# Fitting an antibody to a mixed surface on TusA

The site on TusA, a sulfurtransferase from Pseudomonadota, posed a problem of mixed chemistry. Its largely helical surface placed leucines, valines and prolines beside acidic and basic side chains, so a binder had to cover nonpolar patches without stranding the neighboring charges.

Target sequence: MNIDLEIDARGLLCPLPVLRMKKRMQALPAGAIVRLLADDPAAHVDVPHFCAEAGHDFIGARDSAFTVRKG

Starting antibody Fv: VH: EVQLLESGGGLVQPGGSLRLSCAASGLTLSNYYMTWVRQAPGKGLEWVSGINPDGSYTYYADSVKGRFTISRDNSKNTLYLQMNSLRAEDTAVYYCAKDSRFEAYLEYWGQGTLVTVSS VL: DIQMTQSPSSLSASVGDRVTITCRSSQGIEDYLAWYQQKPEKAPQSLIYAASNLQSGVPSRFSGSGSGTDFTLTISNLQPEDFATYYCQQVYNTPYTFGGGTKVEIK

Predicted starting complex, target first:
């Protein structure tokens, strides 16, 4: 899978990982694939929730990596 | 129209307990992070506690940790704050607010409910 | 905890004036700062989020600027309904602390 942007937010507490992803995604076109690295367990709640609110596709999570497609 | 309505405030002695409620209308609470903020009479705003949409993560100011418990009953569209071991410095108007977490601000506020802790 | 220092604590101004309120954080918070207006006996209302974005329905005479540690709320062409207390809040990390407030009074 081609990753258009990878954001390393490990070590940060939520909501910071998602807020950084949101800011960095603003410049990307629709359909862009973003990988967020976050180790705060709350990210498993926050990332899907953000995607639903913002109209992005939550592709999935594996370990500390979250994959999102910009809507 | 979105409305948040706090209730359960009143006069209580130090060491006592109160449970505050925040009932929502025009807003489905289960979709949102929620927050309690308090304001002592004539003083500024103090963030107290926050809770995520399904209640699995809760957050507290150090001044209330171990004494206050935030919770929600999404089937009743209601937010709660259980306040135990109350102290005089807990005297304040308590507001509930919808936390726009991914926009980083408190979007809708209730009118507040007064808690007075006094002998 | 991140401390938020707001200044001045109060100011007196006339209708039509331009006023500036500052908020300084004890550590970098990027642009995760919100501004609120509170009128007497009322709940606060959101004015600005992410340091510079106006809330829907907020008049364009309000503006916010800054990032990092130094932030400013500016009210141009002050109106009678703008006499209130203003608070900043950092939303970078818990506890999400507020500034001490700035009361804007009629001169």
């Amino acid at each position: 899978m081609n990753i258009d942007l990878e954001i390393d937010a490990r070590g940060l507490l939520c909501p910071l990982p998602v807020l950084r992803m949101k800011k960095r995604m603003q410049a990307l076109p629709a359909g862009a694939i973003v990988r967020l690295l976050a180790d705060d367990p709350a990210a498993h709640v926050d990332v899907p929730h953000f995607c639903a609110e913002a109209g992005h596709d939550f592709i999935g999570a594996r370990d500390s990596a979250f994959t999102v497609r910009k809507g | 129209e979105v409305q948040l309505l706090e209730s359960g405030g009143g006069l209580v002695q130090p060491g006592g307990s109160l449970r505050l409620s925040c009932a929502a209308s025009g807003l489905t609470l289960s979709n949102y992070y929620m927050t309690w903020v308090r304001q002592a009479p004539g003083k500024g705003l103090e963030w107290v506690s926050g809770i995520n949409p399904d209640g699995s993560y809760t957050y507290y100011a150090d001044s209330v940790k171990g004494r206050f418990t935030i919770s929600r009953d999404n089937s009743k569209n209601t937010l709660y704050l259980q306040m135990n071991s109350l102290r005089a410095e807990d005297t304040a108007v308590y507001y509930c607010a919808k936390d726009s977490r991914f926009e980083a601000y408190l979007e809708y506020w209730g009118q507040g409910t007064l808690v007075t802790v006094s002998s | 905890d991140i401390q938020m220092t707001q200044s001045p604590s109060s100011l007196s101004a006339s209708v039509g004036d331009r006023v500036t309120i500052t908020c300084r954080s004890s550590q970098g918070i990027e642009d995760y700062l919100a501004w609120y207006q509170q009128k007497p006996e009322k709940a606060p209302q959101s004015l600005i989020y992410a340091a510079s974005n106006l809330q829907s329905g907020v008049p364009s005479r309000f503006s916010g600027s800054g990032s990092g540690t130094d932030f400013t709320l500016t009210i141009s062409n002050l109106q009678p309904e703008d006499f209130a207390t203003y608070y900043c809040q950092q939303v970078y990390n818990t506890p999400y602390t507020f500034g001490g407030g700035t009361k804007v009074e009629i001169k």

All structures and binding outcomes described here were computational predictions, made in silico rather than measured. Each mutant was built on the baseline, the best design up to that point, and compared with it. Antibody residues are marked VH or VL and numbered sequentially along each chain; unmarked residues belong to TusA.

## 1. VH Tyr33Phe, VL Tyr32Asp and VL Tyr92Gln

VH Tyr33 hydrogen-bonded to Asp46 and rested against His49. VL Tyr32 covered Leu16 and Leu19, and VL Tyr92 also lay on Leu16. The mutant was strongly disfavored by the calculation, which found no reliable binding geometry. Removing a hydrogen-bonding hydroxyl and offering polar groups to the leucines could both have contributed.

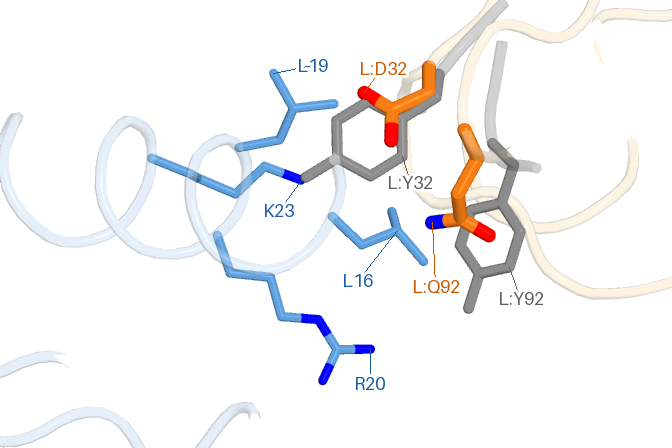
VL Tyr32Asp and Tyr92Gln overlaid on the earlier pose near Leu16, Leu19, Arg20 and Lys23, with old side chains gray, new ones orange and target residues blue. Only one of the repeated predictions is pictured each time, with dashes for its possible hydrogen bonds; some don't hold up in repeat predictions, and the text doesn't count them.

## 2. VH Tyr57His and VL Tyr32Arg

VH Tyr57 lay against Ala42 and Val45, and VL Tyr32 against the two leucines. By the model, this mutant was far less likely to bind, and its placement was uncertain. Both replacements were probably poorer partners for nonpolar surface, and the arginine may also have been repelled by Arg20 and Lys23.

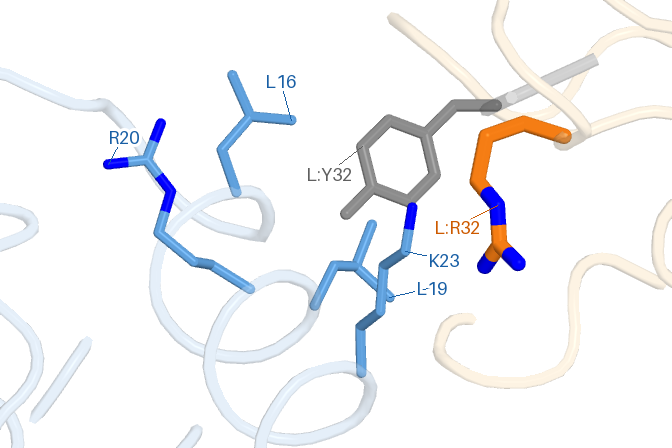
VL Tyr32Arg near Leu16, Leu19, Arg20 and Lys23.

## 3. VL Asp31Glu

VL Asp31, in CDR-L1, formed a salt bridge with Lys23. Lengthening it by a methylene was predicted to improve binding, and the mutant became the baseline. The glutamate kept the same bridge, perhaps reaching the lysine with less strain.

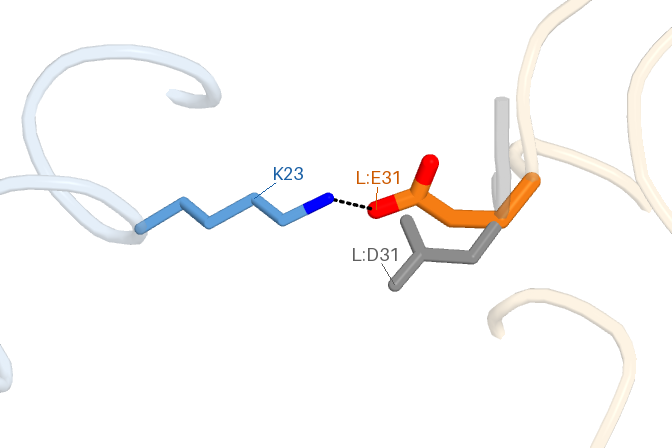
VL Asp31Glu beside Lys23.

## 4. VH Ala104Leu

VH Ala104, in CDR-H3, had no persistent contact with TusA. The calculation strongly disfavored leucine here and could not settle on a complex. No lost contact of the alanine explained this; the larger side chain may have crowded the interface or distorted the loop.

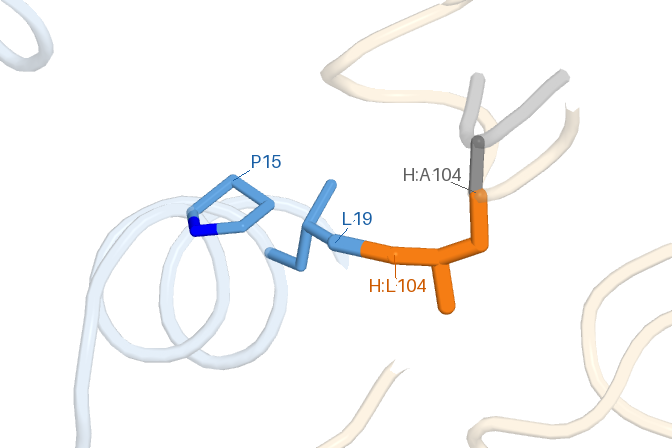
VH Ala104Leu near Pro15 and Leu19.

## 5. VH Tyr57Phe, VL Tyr32Lys and VL Tyr92Leu

In the current baseline, VH Tyr57 contacted Pro41, Ala42 and Val45 and hydrogen-bonded to the Pro41 backbone. The two VL tyrosines still covered the leucine patch. Together, the mutations were predicted to impair binding severely, and no dependable pose emerged. Their effects could not be separated, although a charged residue at VL 32 had again accompanied a large setback.

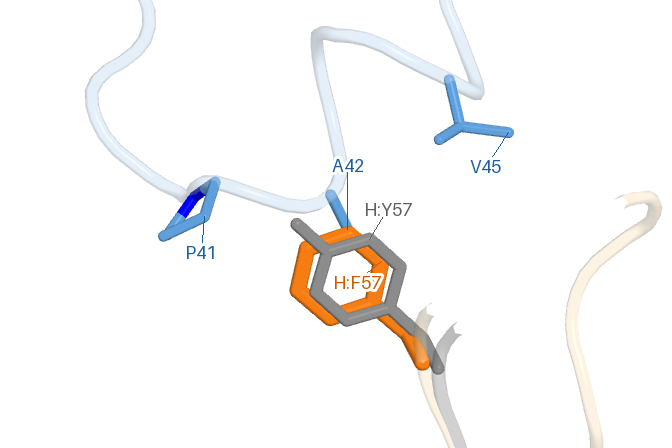
VH Tyr57Phe beside Pro41, Ala42 and Val45.

## 6. VH Phe102Gly and VH Glu103Asn

VH Phe102 nestled among Val18, Asp46, His49 and Phe50, while its backbone hydrogen-bonded to Lys22. VH Glu103 formed a salt bridge with that same lysine. The model judged the mutant much less likely to bind and could not position it reliably. Losing both the ring and the charge presumably stripped CDR-H3 of its main hold.

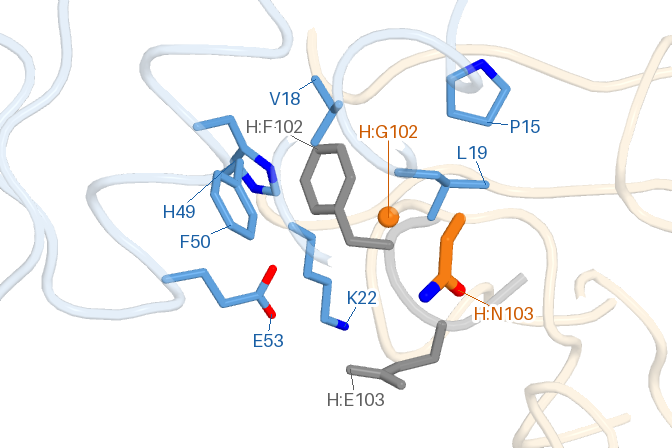
VH Phe102Gly and Glu103Asn amid Pro15, Val18, Leu19, Lys22, His49, Phe50 and Glu53.

## 7. VH Tyr32Val, VH Tyr33Gln and VL Tyr96Ile

VH Tyr32 grazed Glu53, VH Tyr33 leaned on and hydrogen-bonded to Asp46, and VL Tyr96 brushed Cys14 and Pro15. This combination was disfavored by the calculation. None of the new residues held a steady contact, although VH Arg101 now pressed against Asp46. The loss of VH Tyr33, the most engaged of the three, was the likeliest cause.

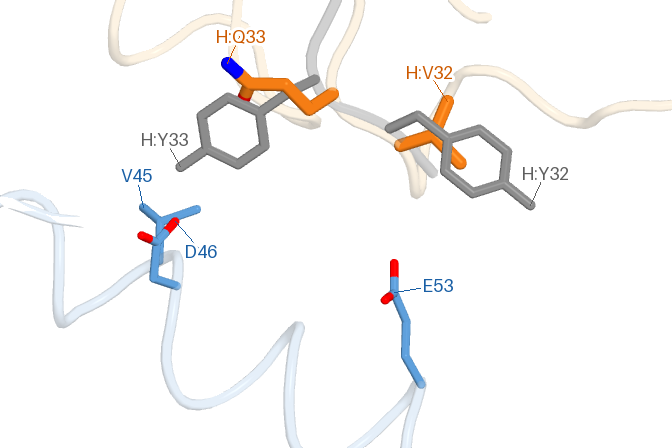
VH Tyr33Gln and Tyr32Val near Val45, Asp46 and Glu53.

## 8. VH Asn31Arg

VH Asn31 made a backbone hydrogen bond to His49. Arginine left predicted binding essentially unchanged, and the baseline stood. The new residue only skimmed His49 and Glu53, forming no salt bridge, which suggested that this position contributed little.

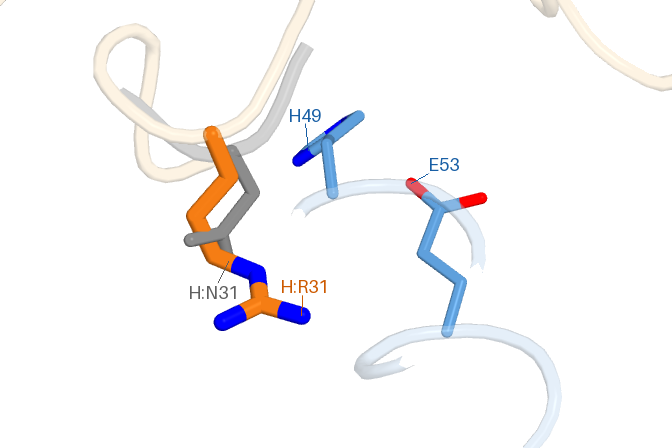
VH Asn31Arg near His49 and Glu53.

## 9. VH Tyr33Ile, VH Tyr59Phe and VH Phe102Asp

VH Tyr33 engaged Asp46, VH Tyr59 lightly touched Ala42, and VH Phe102 sat between Val18, Asp46, His49 and Phe50. The mutant was far less likely to bind, by the model, and had no well-defined pose. Isoleucine could not hydrogen-bond to Asp46, and aspartate would have brought a like charge beside it; either might have been costly.

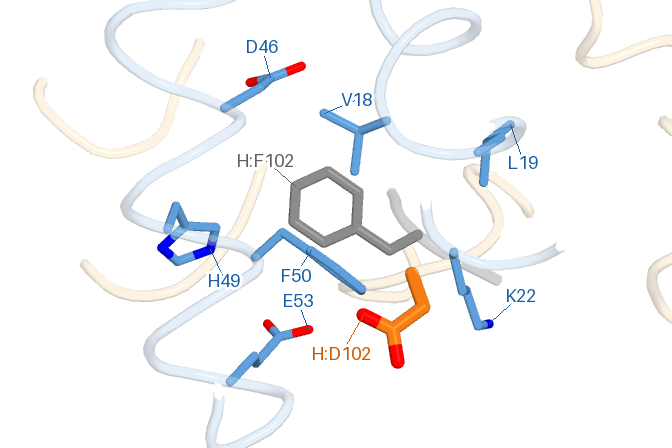
VH Phe102Asp overlaid on the earlier pose, with Val18, Leu19, Lys22, Asp46, His49, Phe50 and Glu53.

## 10. VH Glu103Met

VH Glu103 paired with the charge of Lys22. Methionine, similar in length but neutral, was predicted to impair binding greatly. It made only glancing contact with the lysine. Because this mutation came alone, it pointed directly to the salt bridge as an important interaction.

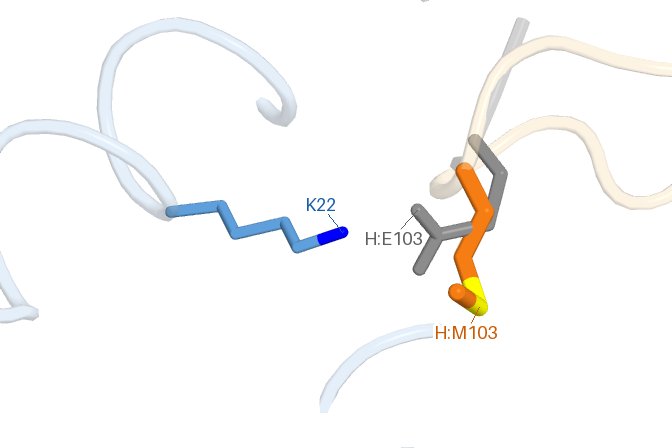
VH Glu103Met beside Lys22.

## 11. VH Tyr32Ile and VH Tyr57Phe

VH Tyr32 made marginal contact with Glu53, while VH Tyr57 covered Pro41, Ala42 and Val45 and hydrogen-bonded to the Pro41 backbone. The calculation strongly favored this mutant, which became the baseline.

VH Ile32 had no lasting target contact. VH Phe57 kept the packing without the hydrogen bond, and VH Asn52 gained contact with Val45. A plain phenyl ring may have suited this nonpolar patch better, but the credit could not be divided between the mutations. The result did suggest that the VL mutations had been the trouble in mutant 5.

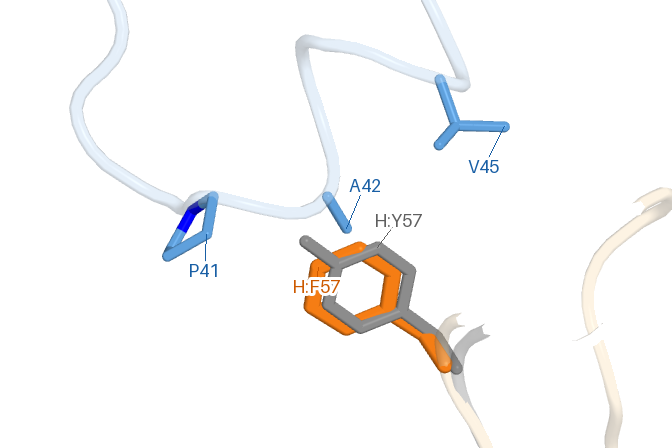
VH Tyr57Phe with Pro41, Ala42 and Val45.

## 12. VH Tyr33Ser and VL Tyr92Phe

VH Tyr33 hydrogen-bonded to Asp46 and rested on it, and VL Tyr92 lay on Leu16. A large loss of binding was predicted. VL Phe92 retained Leu16, but VH Ser33 made no stable contact. VH Asn52 and VH Phe57 both lost Val45, while VH Phe102 picked up Pro15. Serine was probably too short to reach Asp46, though a role for the missing VL hydroxyl could not be excluded.

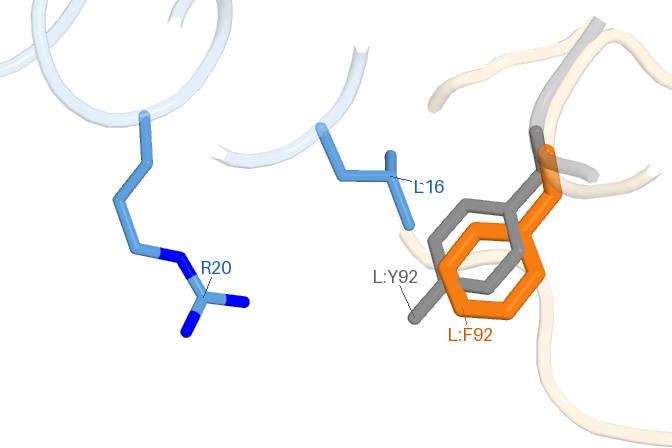
VL Tyr92Phe near Leu16 and Arg20.

## 13. VH Phe57Val, VH Phe102Met and VL Tyr96Phe

VH Phe57 covered the patch around Ala42, VH Phe102 sat against Val18, Asp46, His49 and Phe50, and VL Tyr96 just reached Cys14 and Pro15. The mutant was heavily disfavored by the calculation, with no trustworthy docking. All the replacements were nonpolar, so hydrophobicity alone seemed insufficient; the size and flat shape of the VH rings may have mattered.

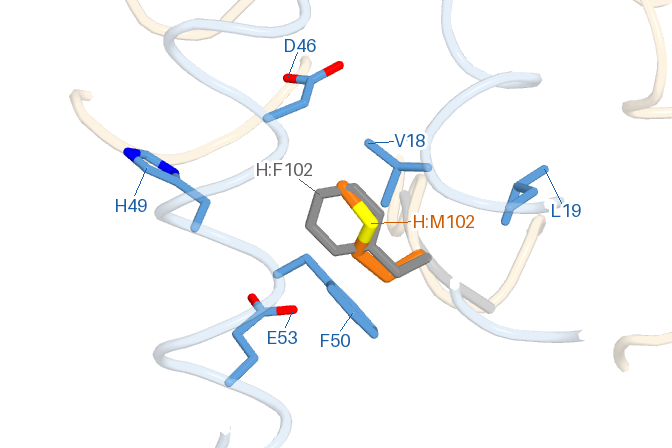
VH Phe102Met among Val18, Leu19, Asp46, His49, Phe50 and Glu53.

## 14. VH Arg101Lys and VL Asn93Leu

VH Arg101 lay against Pro15 and formed a salt bridge with Asp46, while VL Asn93 brushed Leu13 and Leu16. By the model, the mutant was about as likely to bind as the baseline, which was retained.

VH Lys101 kept Pro15 but lost the bridge, and VL Leu93 grazed only Leu13. Packing also lapsed between VH Tyr33 and Asp46, and between Val45 and both VH Asn52 and VH Phe57. This salt bridge therefore appeared dispensable, unless the leucine had compensated.

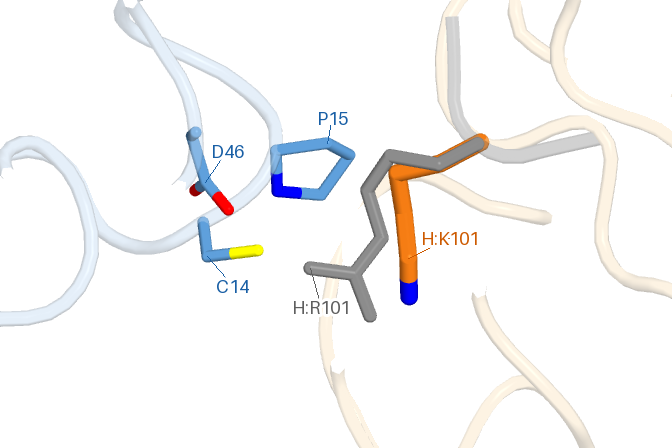
VH Arg101Lys near Cys14, Pro15 and Asp46.

## 15. VH Arg101His, VH Leu106Phe and VL Thr94Arg

VH Arg101 contacted Pro15 and Asp46, whereas neither VH Leu106 nor VL Thr94 consistently touched TusA. The combination was predicted to improve binding and was carried forward as the baseline.

VH His101 kept Pro15 and replaced the salt bridge to Asp46 with a hydrogen bond. VL Arg94 reached the Cys14 backbone with a new hydrogen bond, while VH Phe106 made no steady contact. VH Tyr33 no longer packed against Asp46, nor VH Asn52 against Val45. The added bond to Cys14 was a plausible source of the gain, but no mutant isolated it.

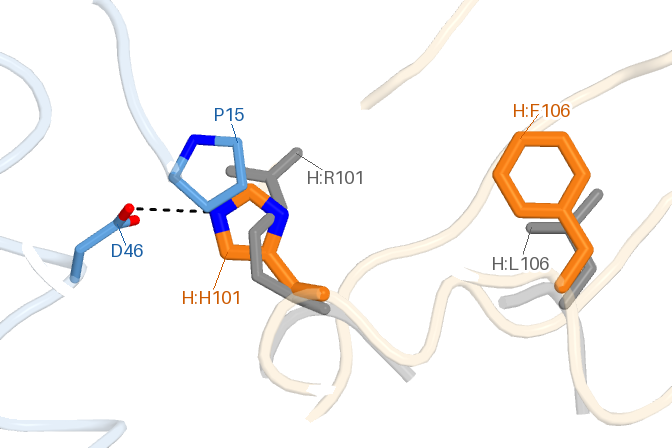
VH Arg101His and Leu106Phe, with Pro15 and Asp46.

## 16. VH Asn31Ser

By this stage VH Asn31 only brushed His49. The calculation was indifferent to serine, and the baseline was kept. Serine touched His49 just as lightly, consistent with a tolerant position at the rim.

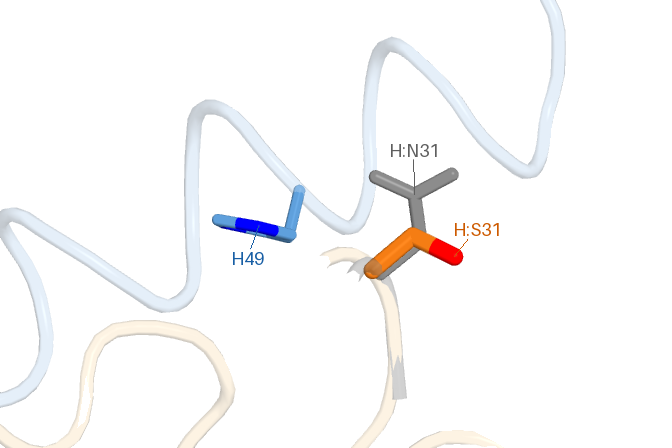
VH Asn31Ser beside His49.

## What the site asked of a binder

The best design overall was mutant 15: VH: EVQLLESGGGLVQPGGSLRLSCAASGLTLSNIYMTWVRQAPGKGLEWVSGINPDGSFTYYADSVKGRFTISRDNSKNTLYLQMNSLRAEDTAVYYCAKDSHFEAYFEYWGQGTLVTVSS VL: DIQMTQSPSSLSASVGDRVTITCRSSQGIEEYLAWYQQKPEKAPQSLIYAASNLQSGVPSRFSGSGSGTDFTLTISNLQPEDFATYYCQQVYNRPYTFGGGTKVEIK

It carried VH Tyr32Ile, Tyr57Phe, Arg101His and Leu106Phe, with VL Asp31Glu and Thr94Arg. By the model, it was far more likely to bind than the starting antibody, and its interface was confidently predicted.

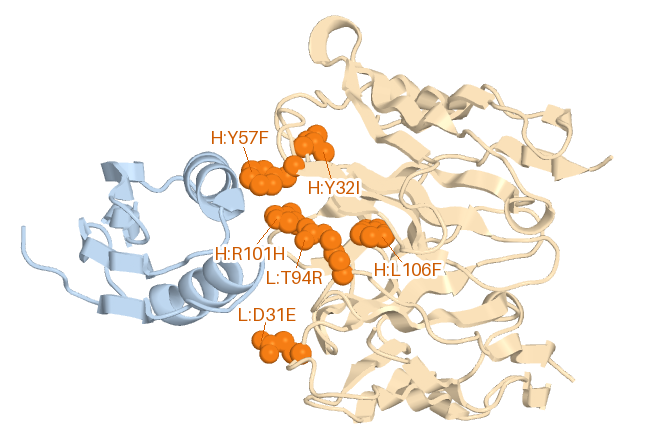
The final complex, with TusA pale blue, the antibody pale orange and side chains that differ from the start as orange spheres.

The predictions favored aromatic rings on the nonpolar patches: VH Phe102 against Val18, His49 and Phe50, VH Phe57 over Pro41, Ala42 and Val45, and VL Tyr32 and VL Tyr92 on the leucine patch. That evidence came from combined mutations.

Single mutations supported acidic partners for the lysines, namely VH Glu103 for Lys22 and VL Glu31 for Lys23. VL Glu30, never varied, paired with Arg20. The favored design also supplied hydrogen bonds to Asp46 from VH Tyr33 and VH His101, and to the Cys14 backbone from VL Arg94.

The calculations argued against neutralizing VH Glu103 or enlarging VH Ala104 to leucine. They also disfavored every mutant that placed a charge at VL 32 or replaced VH Tyr33 or VH Phe102.